Side-chain replacements in a minibinder against a VCBS repeat-containing protein

The target was a VCBS repeat-containing protein from Alteromonadales, possibly a single domain of it.

Target sequence: MDQNFAKRVPPQLALIISKDDERRLVVATNWDEMSHIVKVEAIDETSAIFVDNSGGSQRLNIRAKGDYNGDGIEDMLLSTSNTVEGGSYHSVDYFILTRLSSEASFTLLKQW

Starting binder sequence: GDYEYEVIKITATVNDNGELESVEQDKPDDDVTATIKKDDNGKKYVEIEMYVEDPDDGDLDRIILRLKARKNGIFTIFKPKKKKQ

Folding the sequences together gives this model.
């Protein structure tokens, strides 16, 4: 996973804390546009840390891969573990992402 | 550094009529189960129940996946292992 991955996944993966974040989410097209990812630290093939420009840090983990919706194209279950520099904020979110082809950007099937 | 995770594979088998016949998990795990269930319309699906630990605070989250299996397939679960102390 690298910085280009954030440009190919939905903006809902971003850390959403404020009303301003919620308003920006309505118009954002991808995670990078929402968060302005400035650094990606790869841990292994299934995890990386994405650092935004506002002190947010999100550890992304691929939890499962497979054809979740039966369309023959591999989908992903992801989690984000979210923290903010200098604060006590912490949350975990889960996402199922799909795409229409191997070259397409991912779209959100489910979030919780 | 070396990263530790466990790979668990769940294989779904679908018959020639497109009906889910079986699901098999390649290794037992207390935090991962896969079963065949029926929805309200009587359609079969694979339900995967998994528990995921947040490495920062130790909270254990319960994740339920309901998977359509219209053909044979393998679902791969990546379960992180805690480092030994």
């Amino acid at each position: 996973m690298d910085q280009n991955f954030a440009k190919r996944v939905p903006p809902q993966l971003a850390l959403i804390i404020s009303k301003d974040d919620e308003r920006r989410l309505v118009v954002a097209t991808n995670w990078d546009e929402m968060s302005h990812i400035v650094k990606v630290e790869a841990i292994d093939e299934t995890s990386a840390i994405f650092v935004d420009n506002s002190g947010g840090s999100q550890r992304l983990n691929i939890r499962a891969k497979g054809d979740y919706n039966g369309d023959g194209i591999e989908d992903m279950l992801l989690s984000t573990s979210n923290t903010v520099e200098g604060g006590s904020y912490h949350s975990v979110d889960y996402f199922i992402l799909t795409r229409l082809s191997s070259e397409a950007s991912f779209t959100l099937l489910k979030q919780w | 550094g070396d990263y530790e995770y466990e790979v668990i594979k769940i294989t779904a088998t679908v018959n020639d009529n497109g009906e889910l016949e079986s699901v098999e998990q390649d290794k037992p795990d207390d935090d991962v189960t896969a079963t065949i269930k029926k929805d309200d319309n009587g359609k079969k699906y694979v339900e995967i129940e998994m528990y995921v630990e947040d490495p920062d605070d130790g909270d254990l989250d319960r994740i339920i996946l309901r998977l359509k299996a219209r053909k044979n397939g393998i679902f791969t679960i990546f379960k992180p292992k805690k480092k030994k102390q």

All structures and outcomes described here are computed predictions, unverified by experiment.

In silico, the first variant, D61A/L65D/F75W, lowered affinity relative to the starting binder, which served as the incumbent, or best design so far. On binder strand 5, A61 lost the aspartate's hydrogen bond to target Y94. D65 gave up leucine's packing against target L77, although it formed a hydrogen bond to target Y68 and a salt bridge to target K110. On strand 6, W75 extended its contact from target G66 to D67 and Y68. The additions apparently did not repay the losses.

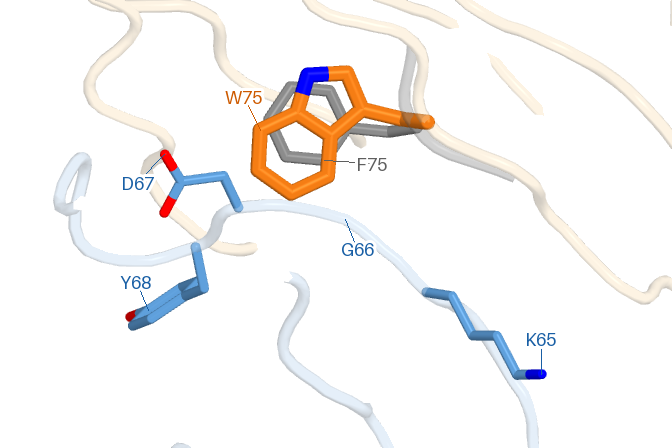
F75W beside target K65, G66, D67 and Y68, with the old side chain gray, the new one orange and target residues blue. The close-ups each come from a single predicted structure, whose polar contacts are dashed; a bond that most other predictions lack is treated as absent in the text.

Against the incumbent, Y3S/L65A/F75Y likely lost on binding. On binder strand 1, Y3 had rested against target I43, while L65 had packed against target Y68 and L77. Neither small replacement kept a steady contact. Y75 added target D67, but the removal of nonpolar surface probably mattered more.

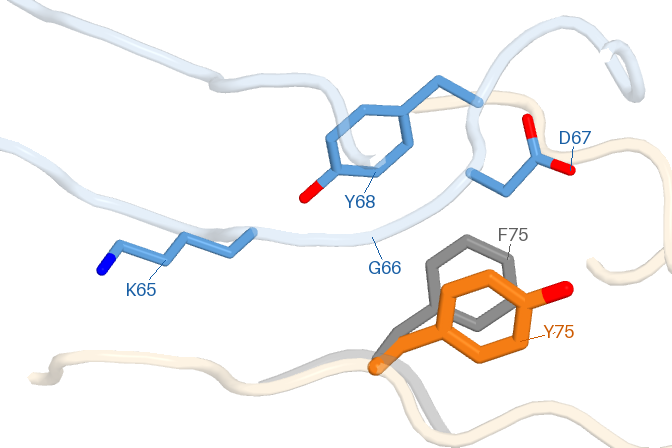
F75Y beside target K65, G66, D67 and Y68.

For Y5T/I77W/F78W, predicted binding was much lower, and the binder could not be placed reliably on the target. Binder Y5 and I77 had made only glancing contacts, but F78, on strand 6, had packed against target T46 and I62 through K65, with a backbone hydrogen bond to R63. Adjacent tryptophans may have crowded this strand, though no single replacement could be blamed.

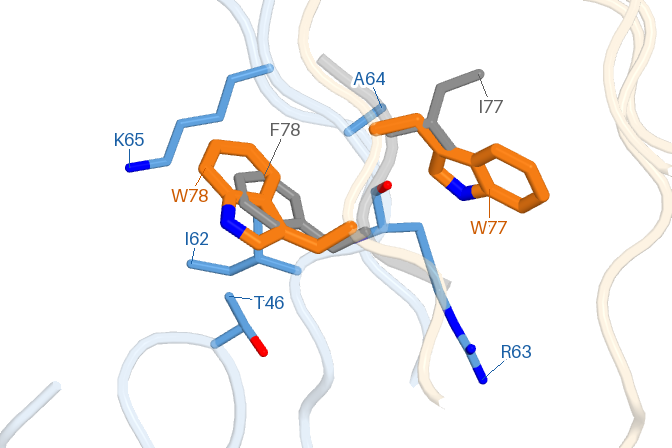
I77W and F78W with target T46, I62, R63, A64 and K65.

In the K71R variant, the modelled association was stronger than in the incumbent. The lysine, in a binder loop, had made no steady contact. Arginine hydrogen-bonded to the backbone of target G70 and packed against target G72, and binder Y5 also settled against target D44. Arginine's broad guanidinium group plausibly suited the exposed backbone of this acidic, glycine-rich target loop. K71R was carried forward.

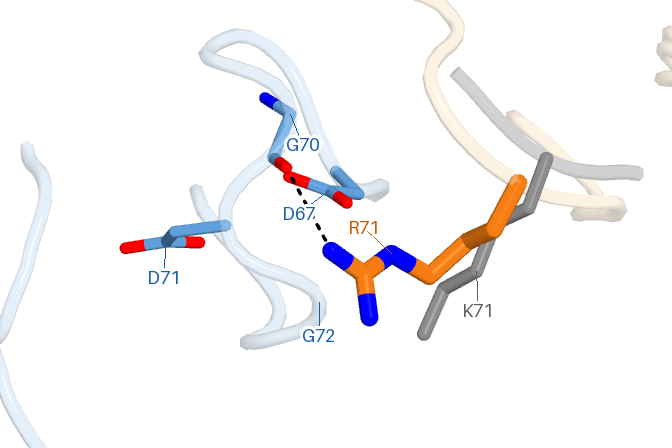
K71R beside target D67, G70, D71 and G72.

With R66Q/T76V/I77L included, the binder was expected to underperform the incumbent by a wide margin. Locally, little changed: binder 66 still grazed target Y68, 76 kept its backbone hydrogen bond to target K65, and 77 still brushed target R63 and A64. Elsewhere, binder M50, D54 and R71 lost contacts with target L77, V92 and G70, respectively, suggesting a shift in how the binder sat.

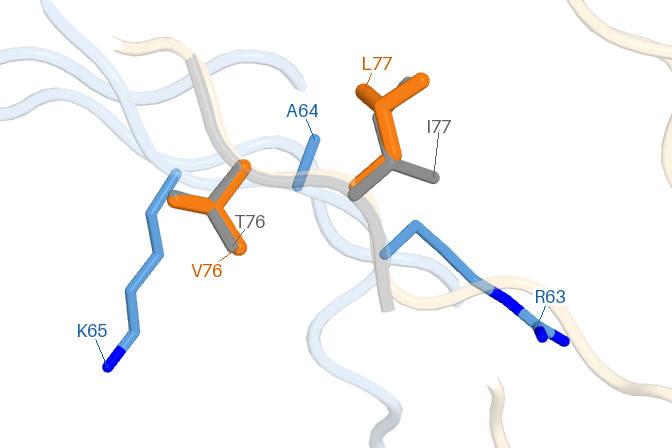
T76V and I77L near target R63, A64 and K65.

The R66D/P80L variant kept roughly the same predicted affinity and was not adopted. Binder positions 66 and 80 lay at the fringe of target Y68 and R63, respectively, both before and after, and binder Y5 lost its contact with target D44. Since even charge reversal was tolerated, R66 probably contributed little.

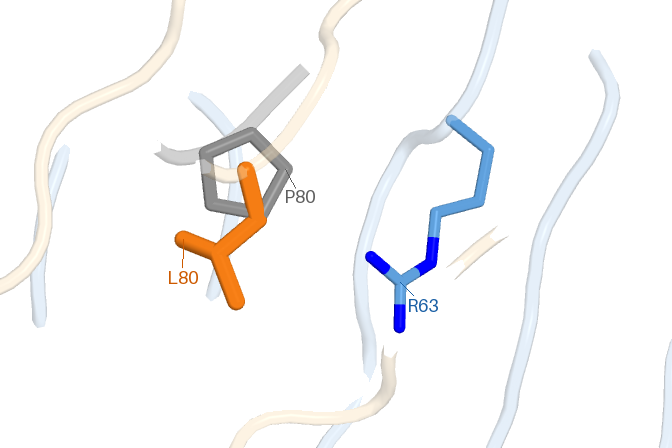
P80L near target R63.

In silico, M50D/V52Q/R71H sharply lowered affinity and left the binding orientation uncertain. On binder strand 4, M50 had packed against target L77 and V52 against target R63, while R71 had engaged target G70 and G72. Polar groups in place of two nonpolar contacts, and a shorter side chain in the loop, could each have contributed.

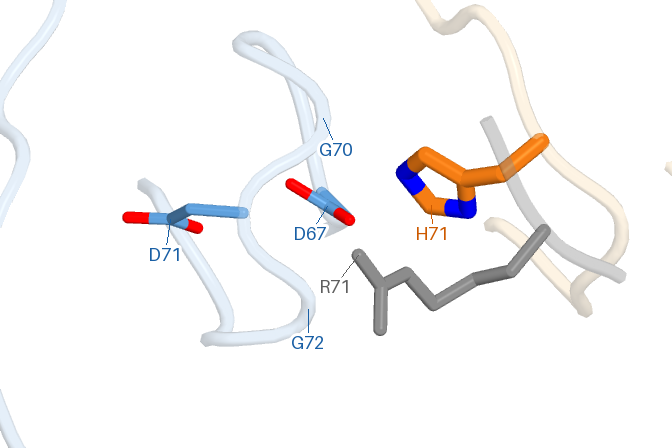
R71H near target D67, G70, D71 and G72, with the variant laid onto the earlier design's pose.

Against the incumbent, Y5Q/A69V/P80L likely won on binding. Binder Q5 traded tyrosine's packing on target D44 for a hydrogen bond to target T46. Loop position 69 made no steady contact with either side chain, and L80 only skimmed target N61 and R63. New hydrogen bonds also joined the backbone of binder E53 to target R63, binder D54 to target S81, and binder D57 to target H90. This wider polar network may explain the gain, and all three replacements were retained.

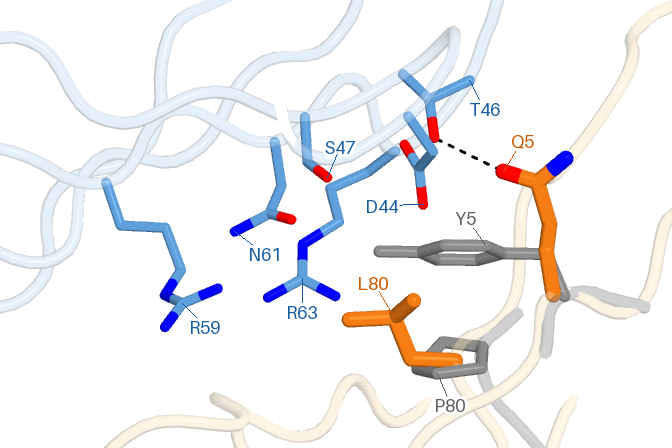
Y5Q and P80L with target D44, T46, S47, R59, N61 and R63.

For R66M/I77L, computed binding was far lower. Both binder positions kept their marginal contacts, and Q5 and R71 gained some, but binder D54 lost its hydrogen bond to target S81 and binder K68 stopped packing against target N69 and G70. Given the earlier tolerance of R66D, suspicion fell on I77L, present in both this variant and R66Q/T76V/I77L. Isoleucine's beta branching favors strands and may have supported the binder's shape.

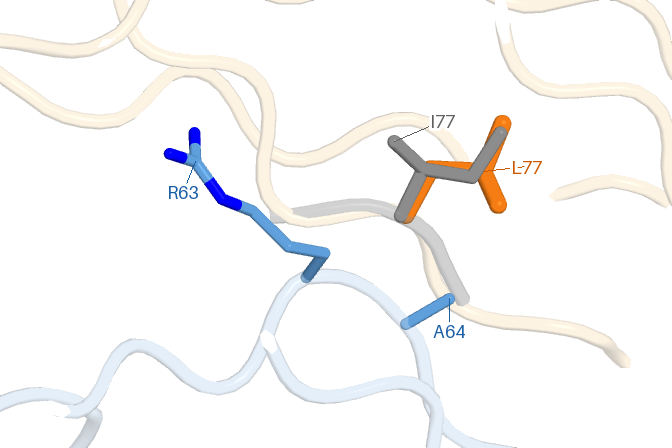
I77L near target R63 and A64.

In the K27A/L65I/R71A variant, the predicted association was much weaker than in the incumbent. Binder loop position 27 had no steady contact before or after. I65 still met target Y68 but no longer L77, and A71 lost arginine's hold on target G70 and G72. Like aspartate and alanine before it, isoleucine failed to preserve leucine's contact with target L77, although its cost could not be separated from that of R71A.

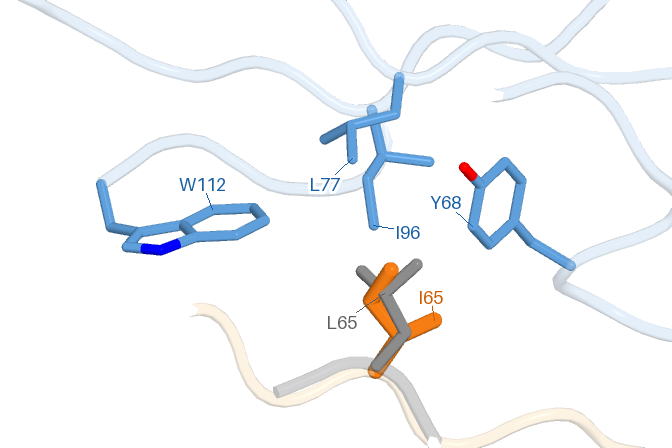
L65I with target Y68, L77, I96 and W112.

With F78K included, the binder was expected to fall far short of the incumbent, and no dependable bound arrangement emerged. This single replacement isolated the importance of binder position 78. A flexible, charged lysine presumably could not match the ring's packing across target T46 and I62 through K65, and it may have been repelled by target R63 and K65.

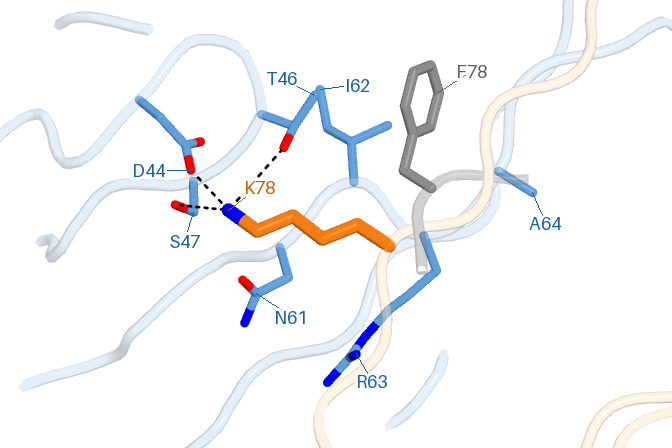
F78K with target D44, T46, S47, N61, I62, R63 and A64.

The E53L/F78Y variant gained predicted affinity. On binder strand 4, L53 kept the backbone hydrogen bond to target R63, while Y78 preserved all of phenylalanine's contacts. Tyrosine retains the flat ring and adds a hydroxyl, and leucine removes a charge, but the unchanged contacts did not reveal which helped. Both replacements entered the incumbent.

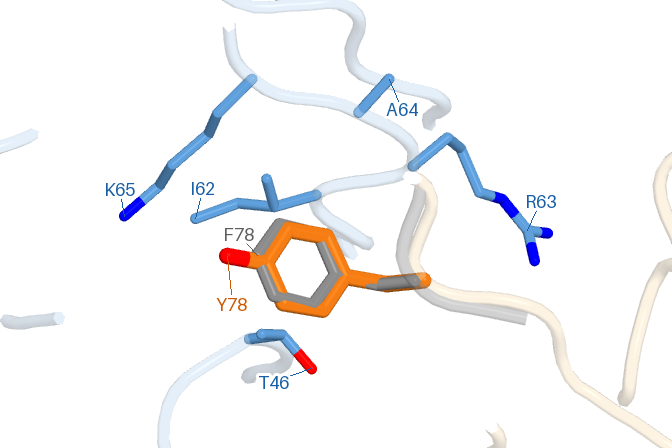
F78Y against target T46, I62, R63, A64 and K65.

In silico, F75I/I77T greatly lowered affinity. Binder F75 had by now lain across target A64, K65 and G66, whereas I75 contacted Y68 instead. T77 packed against target A64, but binder M50 lost target L77, binder L65 lost target Y68, and binder K68 lost its backbone hydrogen bond to target G70. A flat ring may fit better than a branched chain over the small alanine and glycine, though the loss of I77 again confounded the result.

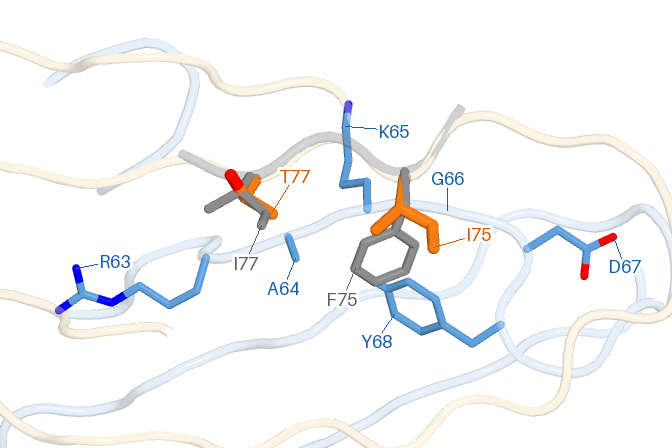
F75I and I77T beside target R63 through Y68.

Against the incumbent, D54E/K68Q/Y78P likely lost heavily on binding. At binder position 54, the longer glutamate exchanged hydrogen bonds to target S81 and H90 for a salt bridge to target R63. In the binder loop, Q68 kept its backbone hydrogen bonds but lost packing on target G70. P78 retained only target T46 and lost the backbone hydrogen bond to R63. Proline has neither an aromatic ring nor an amide hydrogen, making it a probable major cause.

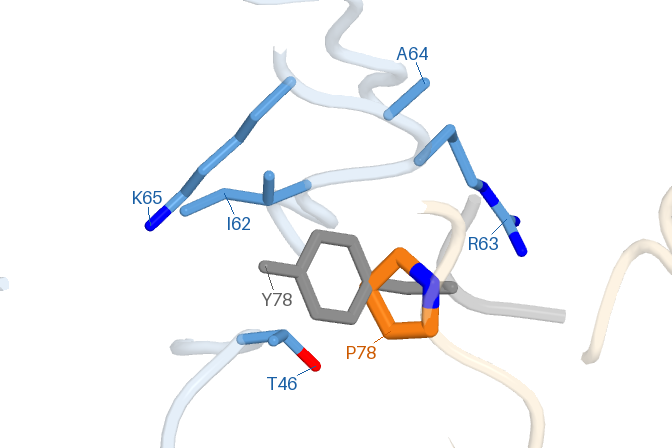
Y78P with target T46, I62, R63, A64 and K65.

For D56G, predicted binding was steady, and the incumbent stayed. This binder loop aspartate had formed a salt bridge to target R59 and a hydrogen bond to target S81, whereas glycine only brushed S81 and H90. Such polar contacts can be worth little when water competes for the same groups, as may have happened here.

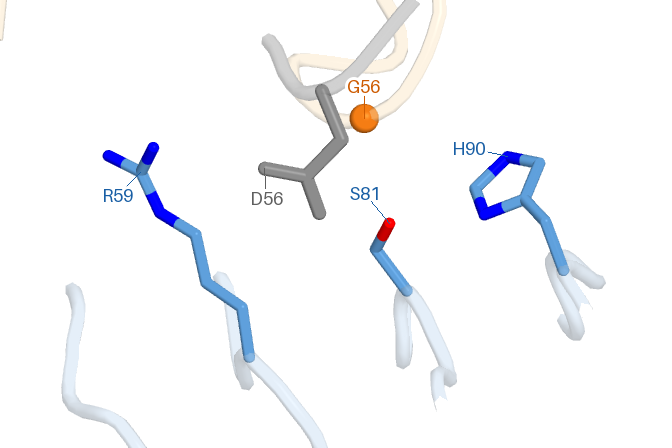
D56G near target R59, S81 and H90.

In the I74R variant, the modelled association was far weaker than in the incumbent. Either side chain, on binder strand 6, scarcely reached target K65 and G66. Nearby, however, binder R71 lost its salt bridge to target D67 and its hydrogen bond to G70, and binder K68 lost packing on target G70. The effect was probably indirect, with isoleucine helping to position the preceding binder loop.

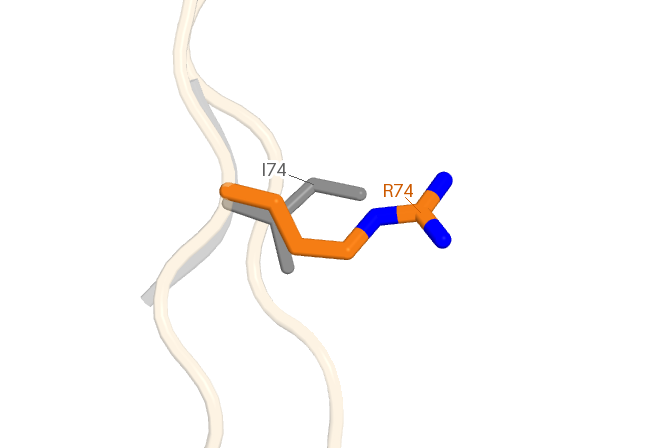
I74R, with no target residue close enough to be drawn.

With V52E/R70N included, the binder was expected to trail the incumbent badly. Binder V52 had packed against target R63 and Y94. Glutamate gained a salt bridge to R63 but lost Y94, while binder N70 replaced packing on target G70 with a hydrogen bond to its backbone. Binder M50, L53 and P55 also lost contacts. Together with the variant containing V52Q, this suggested that position 52 suited a compact nonpolar residue.

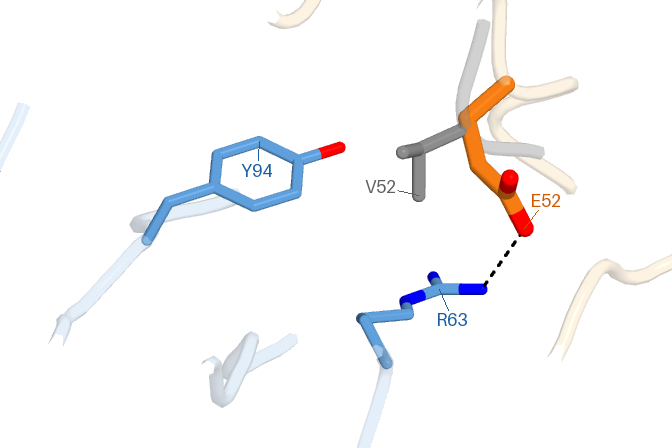
V52E with target R63 and Y94.

The D54S/T76A variant lost predicted affinity. Binder A76 kept the backbone hydrogen bond to target K65, but S54 lost the hydrogen bonds to target S81 and H90 and most of the contact with V92. Binder V52 and D57 also lost packing on target Y94 and H90, respectively. Since neither serine nor glutamate reproduced its hydrogen bonds, aspartate appeared to offer the appropriate reach and chemistry.

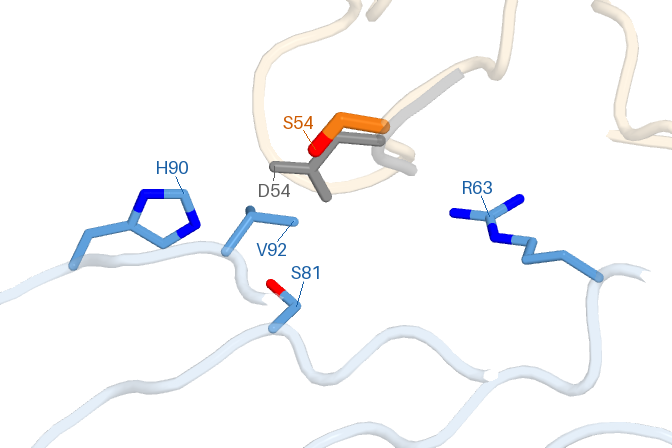
D54S with target R63, S81, H90 and V92.

In silico, D56I left affinity essentially unaltered and did not displace the incumbent. The binder isoleucine packed against target H90 in place of aspartate's bonds to target R59 and S81. As with glycine, those bonds seemed dispensable.

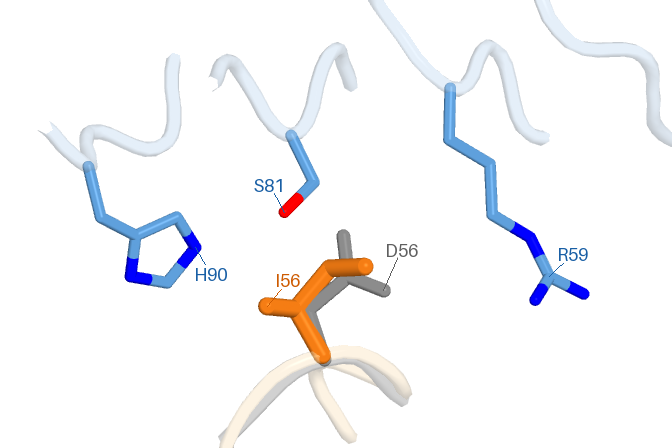
D56I near target R59, S81 and H90.

The best design overall carried Y5Q/E53L/A69V/K71R/F78Y/P80L. It was predicted to bind far better than the starting binder, with a confidently modelled interface.

Final binder sequence: GDYEQEVIKITATVNDNGELESVEQDKPDDDVTATIKKDDNGKKYVEIEMYVLDPDDGDLDRIILRLKVRRNGIFTIYKLKKKKQ

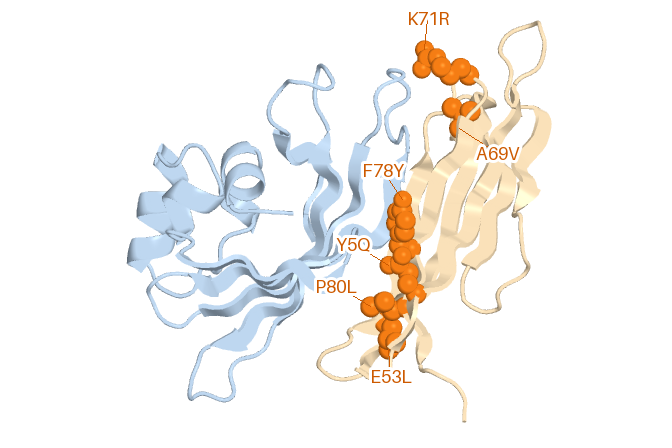
The final complex, with the target pale blue, the binder pale orange and side chains that differ from the start shown as orange spheres.

For this target, the predictions favor a binder strand paired with target R63 and K65 through backbone hydrogen bonds from positions 78 and 76. Position 78 calls for tyrosine or phenylalanine, and F75 supplies a second ring over target A64 through G66. Nonpolar binder residues M50, V52, I63, L65 and L67 cover target Y68, L77, Y94 and W112, although several were never varied and the rest only in combination.

Around this core, the predictions favor arginine at binder position 71 for the target loop from D67 to G72, with the backbone of binder K68 bonded alongside. They also favor binder D54 for target S81 and H90, binder D61 for target Y94, and possibly binder Q5 for target T46. Position 56 appears permissive, as do 66 and 80 on thinner evidence.

The predictions argue against lysine or proline at binder position 78, against polar or smaller residues in the nonpolar core, and against trading established contacts for a new salt bridge. They also favor keeping binder I74 and I77: both made little contact with the target, yet every variant that replaced either was predicted to bind far worse.